User: An arginine juts from a loop beside the strands of this site on bifunctional coenzyme PQQ synthesis protein C/D, from Pseudonocardiaceae. What suits a minibinder here?

Target: MAKPKLRTGVRLTYDRTRETHVLLFPEGVLVPNATAAAVLGLCDGEATVEEITASLGERYSGVRTQEVVALLEKLADRQVVRWT

Starting binder: MSLEEREIERARREFLRLFREAQAEPERQGSPFGATFIPIRSRPMALFEAREYADHAEVIEPWLAPQ

Computed backbone of the complex, before any changes:
């Protein structure tokens, strides 16, 4: 089963000034909204897409596996996430 | 303020403008997930981001190297 992981050199960090998370990588900064940041925080190479979706469903309504996959594919295209 | 410091301040203003736009982007696209990219395109921007985010300095070291 697919397990997303942030690539080497990619860091999810909390921006205290703007009170939100940011994703830092060599080409710049990626600014997620709250739901995208929650997905990224679970991209540790151990959780499946289904487990990530279930975890988000505890906090956010209407989150479906296909939407999580679509986000992760976009991030993989930008080389910030890889599948393990 | 030195020339370099003025360039960094200009980069800071541009970064903050892009950041605000990025935070509004998901609503314009109607997606539950937003993830908007702010590229580093200059050394002044890299210097600003290294100062703003301590974890970023290690990631963007090639931009920070002397030319």
């Amino acid at each position: 089963m697919a397990k997303p992981k942030l690539r080497t050199g990619v860091r999810l960090t909390y921006d205290r000034t703007r009170e939100t998370h940011v994703l830092l990588f060599p080409e710049g900064v990626l600014v997620p909204n709250a739901t995208a940041a929650a997905v990224l925080g679970l991209c540790d190479g151990e959780a499946t897409v289904e487990e990530i979706t279930a975890s988000l469903g505890e906090r956010y309504s209407g989150v479906r596996t296909q939407e999580v996959v679509a986000l992760l594919e976009k991030l993989a295209d930008r080389q910030v996430v890889r599948w393990t | 303020m030195s020339l370099e410091e003025r360039e960094i301040e200009r980069a800071r203003r541009e970064f903050l403008r892009l950041f605000r736009e990025a935070q509004a982007e998901p609503e314009r696209q109607g997606s539950p997930f937003g993830a908007t990219f702010i590229p580093i395109r200059s050394r002044p921007m890299a210097l600003f981001e290294a100062r703003e985010y301590a974890d970023h300095a290690e990631v963007i070291e090639p931009w920070l190297a002397p030319q």

Reply: Every structure and binding outcome here is computed from modelled interfaces, with nothing measured. Each mutant is compared with the working design, the best binder so far.

User: Do F33N and E52D together make the association less stable?

Reply: Binder F33 nestles among target helix residues including V39, L56 and L71, while E52 forms a salt bridge with target R18. Yes, predicted association becomes far less stable. D52 keeps the bridge, but the asparagine only grazes target L71 and K74. Lost hydrophobic burial is the likely cause, though the edits aren't separated.

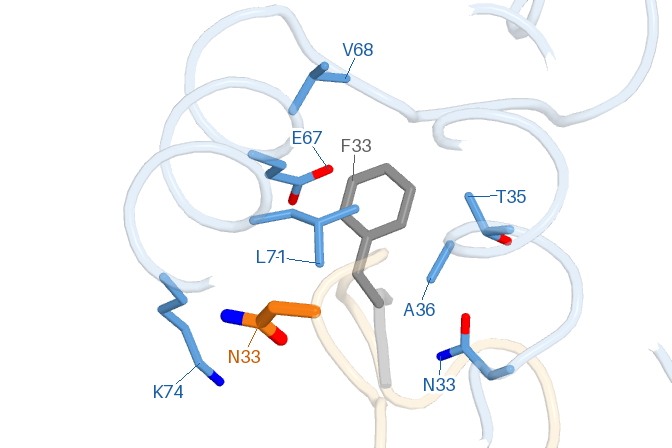
F33N is shown near target T35, L71 and K74, with the old side chain gray, the new orange and target residues blue. Only one of the repeated predictions is pictured each time, with dashes for its possible hydrogen bonds; the text goes by what most predictions agree on, which may be fewer bonds.

User: Would P26N help or hurt the interaction?

Reply: Binder P26, in the first helix, rests against target N33. The edit is predicted to help and joins the working design. Asparagine hydrogen-bonds to the backbone of target V31, probably benefiting from a donor that proline lacks.

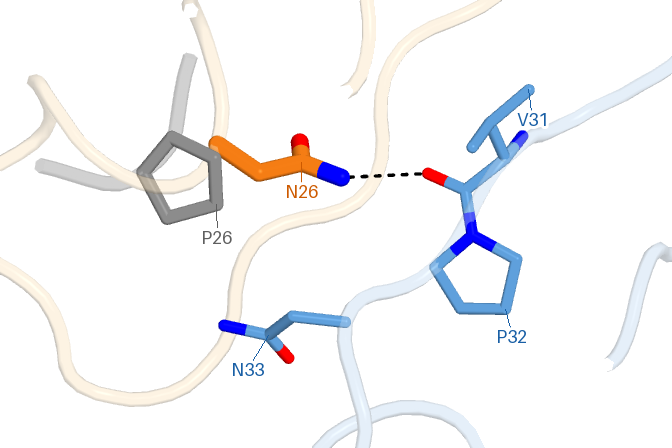
P26N is shown beside target V31, P32 and N33.

User: Is binding diminished in the I38W mutant?

Reply: Binder strand residue I38 pairs with target V29 through the backbone and touches target V31. Yes, predicted binding is greatly diminished. Tryptophan keeps the pairing but leans on V29 instead of V31, suggesting it is too bulky for isoleucine's place.

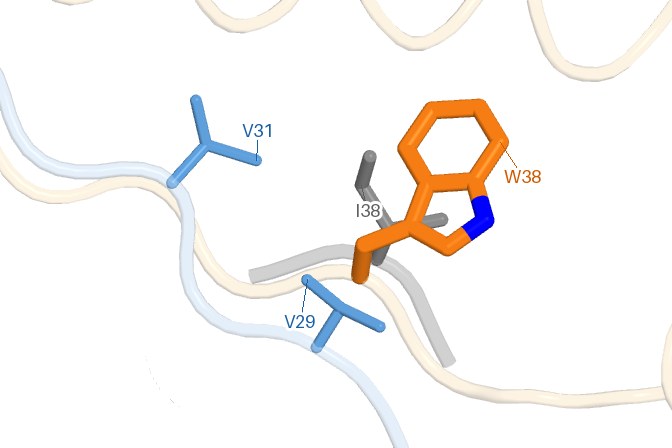
I38W is shown with target V29 and V31.

User: Any binding penalty from G34L?

Reply: Binder loop residue G34 makes backbone hydrogen bonds to target N33. Yes, a penalty is predicted. Those bonds survive, but binder F33 loses contact with target A36, so glycine's flexibility may help seat the neighbouring ring.

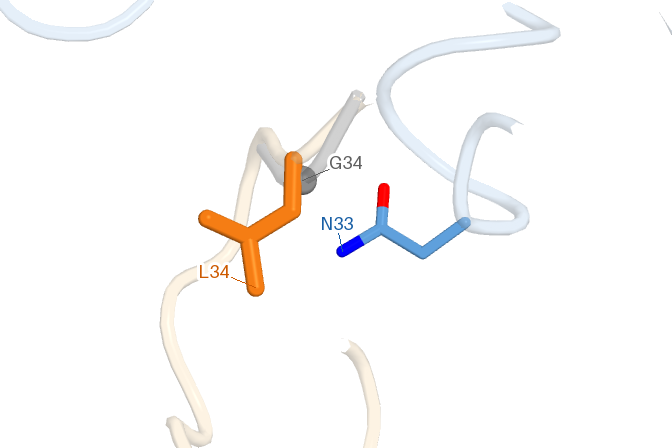
G34L is shown beside target N33.

User: Imagine the working design with only F19S changed. How would its affinity compare?

Reply: Binder F19, in the first helix, covers target R18, T20, V22 and V31. Expected affinity is much lower. Serine scarcely reaches R18, and binder E52 loses its bridge to that arginine. The ring probably both buries this patch and positions R18.

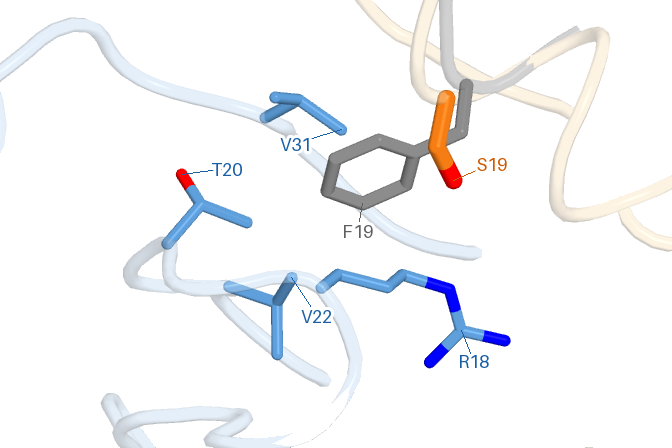
F19S is shown with target R18, T20, V22 and V31.

User: Does F37I make the association less stable?

Reply: Binder strand residue F37 touches target F25, E27, G28 and R78. No, modelled association becomes more stable, and the edit is kept. Isoleucine contacts target F25, L30 and R78. Its compact, branched shape likely suits both the strand and this hydrophobic patch.

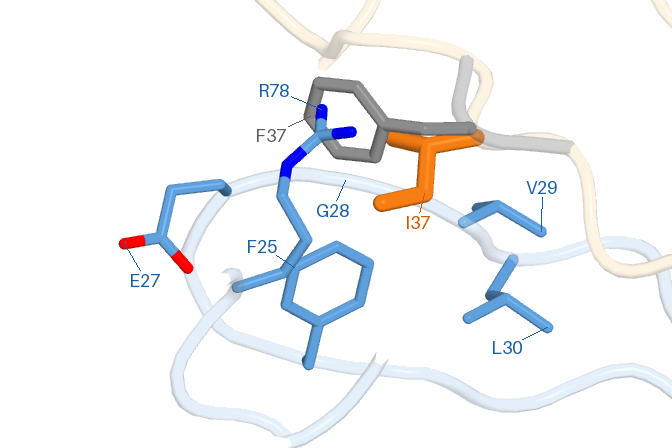
F37I is shown among target F25, E27, G28, L30 and R78.

User: Would N26Y with V59Q help or hurt?

Reply: Binder N26 bonds to the backbone of target V31, while V59, in the third helix, just brushes target L12. The pair is predicted to hurt. Tyrosine keeps the bond and lies against target V31, P32 and N33, and glutamine bonds to the backbone of target G9. These added contacts don't explain the decline, and neither edit can be blamed alone.

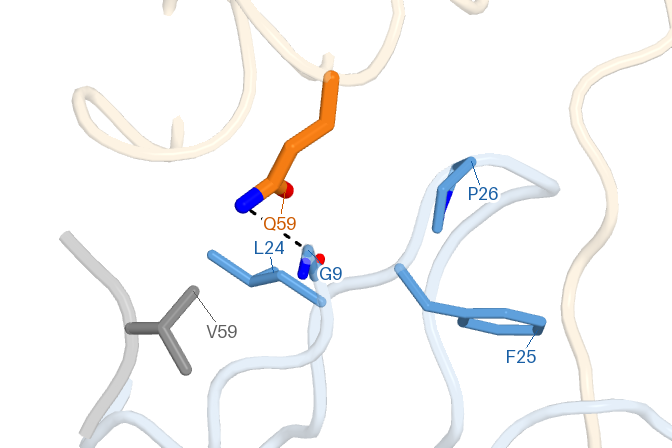
V59Q is shown near target G9, L24, F25 and P26, with the old binder overlaid on the new pose.

User: Is binding diminished with I37W?

Reply: Binder I37 sits against target F25, L30 and R78. Yes, computed binding drops sharply. Tryptophan touches the same three residues, so contacts alone don't explain it. With isoleucine ahead of both aromatics, a smaller, strand-favoring side chain seems preferable.

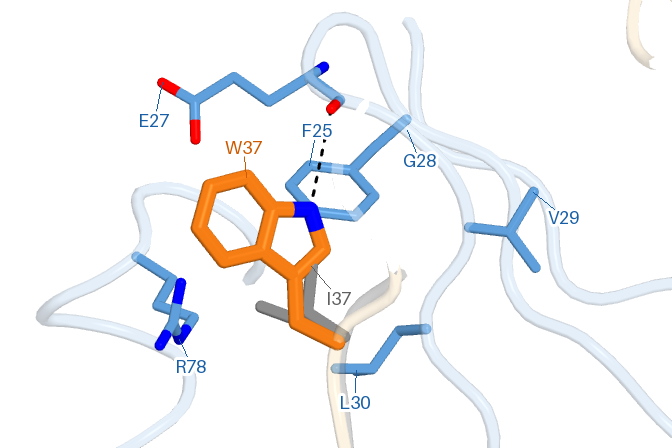
I37W is shown among target F25, L30 and R78.

User: Any penalty from P62A?

Reply: Binder P62, in the third helix, has no consistent target contact. No penalty is predicted, and no bonus either. Alanine makes no lasting contact, presumably why little changes, and P62 stays.

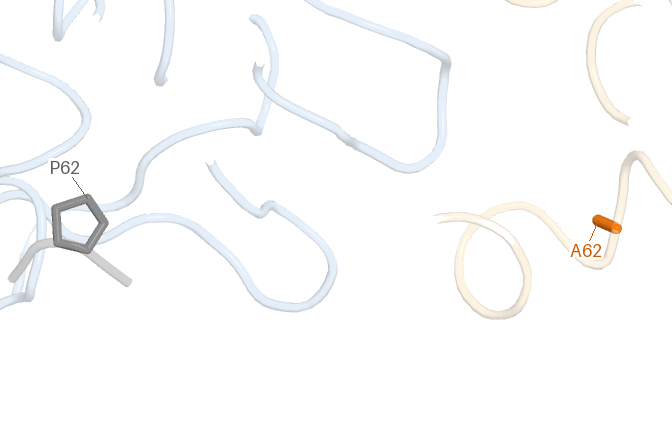
P62A is shown with the old binder overlaid on the new pose and no target residue close enough to draw.

User: Imagine a version differing only by P32S. How would its affinity compare?

Reply: Binder loop residue P32 touches target E67, and its backbone bonds to target N33 and T35. Predicted affinity is comparable, so proline stays. Serine loses the E67 contact but keeps both bonds, suggesting the backbone matters most here.

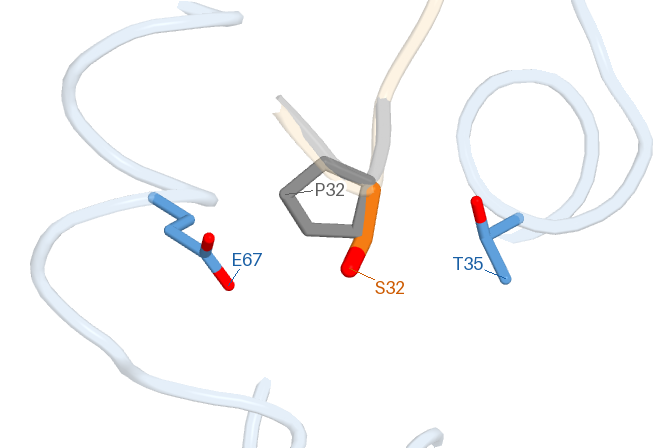
P32S is shown beside target T35 and E67.

User: Does W63T make the association less stable?

Reply: Binder W63, in the third helix, has no regular partner on the target. No, modelled stability is about the same, and the edit is left out. Threonine hydrogen-bonds to target D44 and touches target E46, perhaps merely replacing interactions with water.

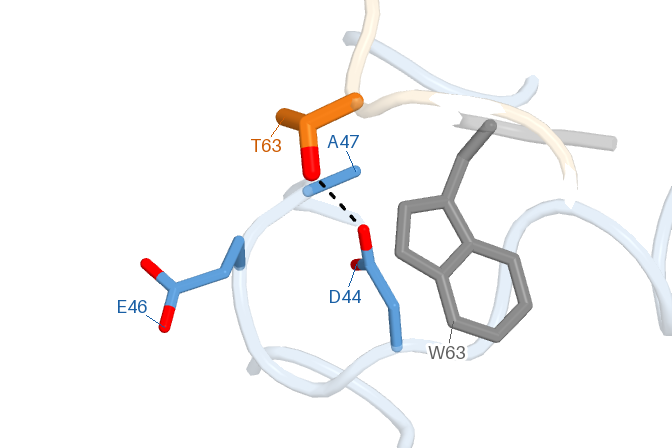
W63T is shown near target D44, E46 and A47, with the old binder overlaid on the new pose.

User: Would G34L help or hurt now that the binder carries I37?

Reply: Binder G34 still bonds through its backbone to target N33. The edit is predicted to hurt, this time badly. Again the bonds persist while binder F33 loses target A36, supporting the idea that this loop needs glycine's freedom.

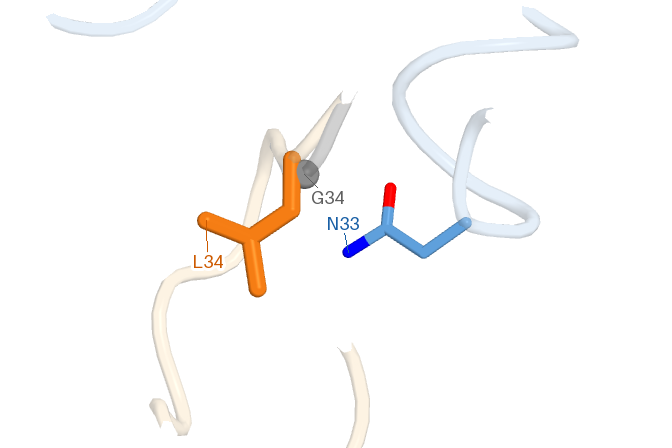
G34L is shown next to target N33.

User: Is binding diminished in the F48Y mutant?

Reply: Binder F48, in the second helix, only skims target R18. No, predicted binding is essentially unchanged, and F48 stays. Tyrosine adds a hydrogen bond to R18, which may only repay the cost of shedding water.

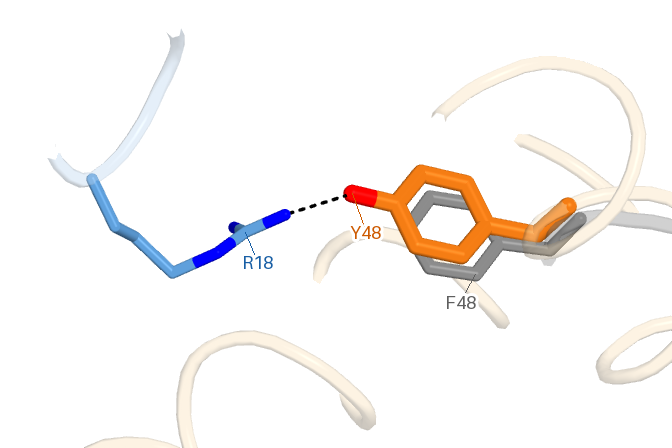
F48Y is shown beside target R18.

User: Any penalty from F33V with P62R?

Reply: Binder F33 fills the pocket between the target's helices, while P62 makes no persistent contact. Yes, a large penalty is predicted. Valine keeps target T35, A36, E67 and L71 but misses V39, L56 and V68, and the binder shifts. The new arginine finds no steady partner. An underfilled pocket is the likelier cause, though F33V isn't tested alone.

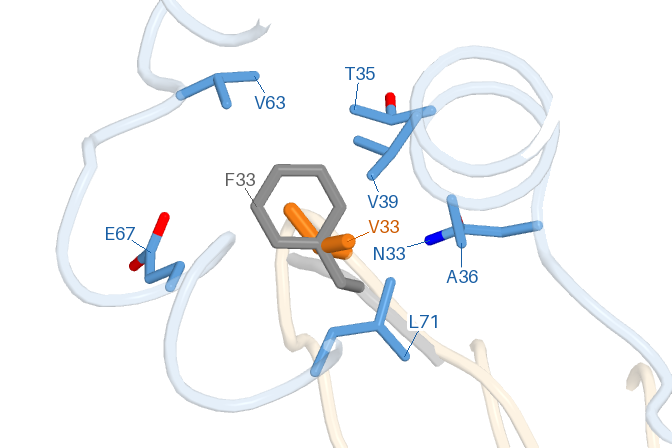
F33V is shown among target T35, A36, V39, E67 and L71.

User: Imagine changing only E49L and I60F. How would affinity compare?

Reply: Binder E49, in the second helix, lies against target V29, while I60, in the third, has no firm contact. Expected affinity is higher, and both edits are kept. Leucine still meets V29, phenylalanine reaches target L24, and binder H56 gains a hydrogen bond to target T13. Better hydrophobic matching is plausible, but the credit belongs to the pair.

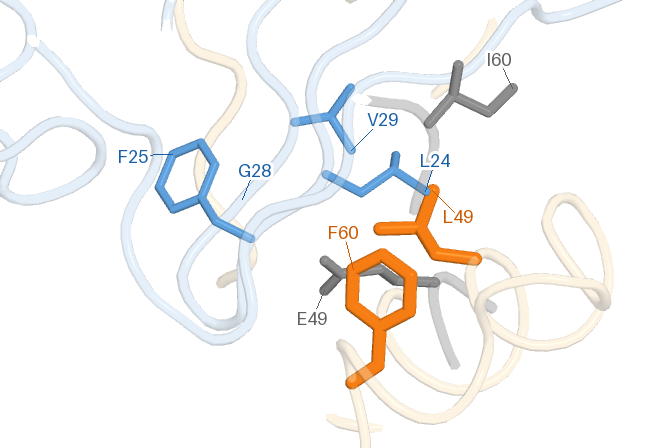
I60F and E49L are shown near target L24, F25, G28 and V29, with the old binder overlaid on the new pose.

User: Does E52W make the association less stable?

Reply: Binder E52, in the second helix, bridges to target R18 but sits near the like charge of target D15. No, computed stability is about the same, so E52 stays. Tryptophan hydrogen-bonds to D15 and touches target T17. These contacts and the relieved repulsion may offset the lost bridge.

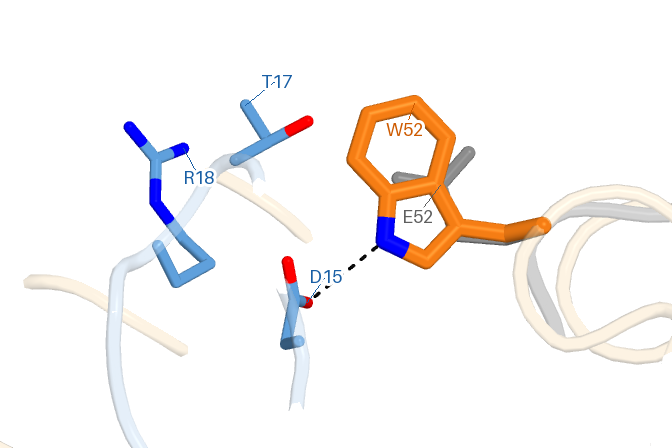
E52W is shown with target D15, T17 and R18.

User: Would I40F help or hurt?

Reply: Binder loop residue I40 touches target E27 and G28, pairing with the E27 backbone. The edit is predicted to hurt. Phenylalanine keeps all this and adds target P26 and V29, so the contacts offer no clear explanation, though crowding is possible.

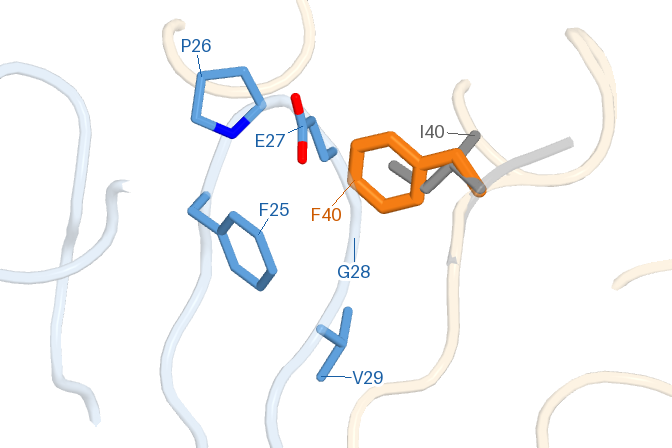
I40F is shown beside target F25, P26, E27, G28 and V29.

User: Which design is best overall?

Reply: The one carrying P26N, F37I, E49L and I60F, which is predicted to bind far better than the start.

Final binder: MSLEEREIERARREFLRLFREAQAENERQGSPFGATIIPIRSRPMALFLAREYADHAEVFEPWLAPQ

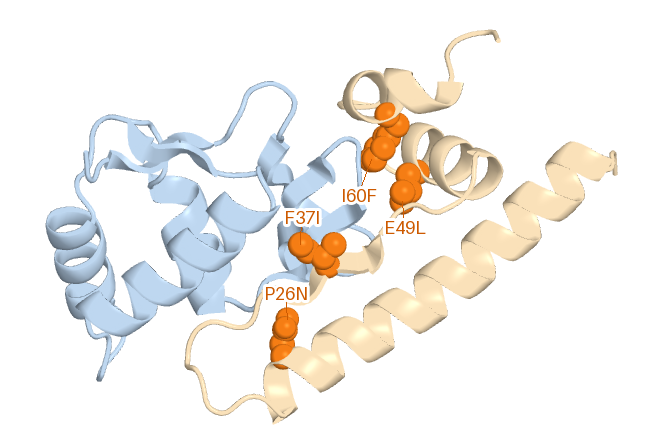
The final complex is shown with the target pale blue, the binder pale orange and side chains that differ from the start as orange spheres.

User: What does this target want from a binder?

Reply: The predictions favor backbone pairing from binder G34, T36, I38 and I40 to target N33, V31, V29 and E27, flanked by two aromatic anchors. Binder F33 fills the helical pocket, and F19 covers the patch beside target R18.

They also favor glycine at binder position 34, isoleucine at 37, 38 and 40, and a hydrogen-bonding asparagine at 26. Hydrophobic residues at 49 and 60, taken together, suit target V29 and L24. Binder positions 32, 48, 52, 62 and 63 tolerate the single edits tried.

The predictions argue against small or polar replacements for the anchors, leucine at 34, and aromatics at 37, 38 or 40, even where a ring touches more of the target.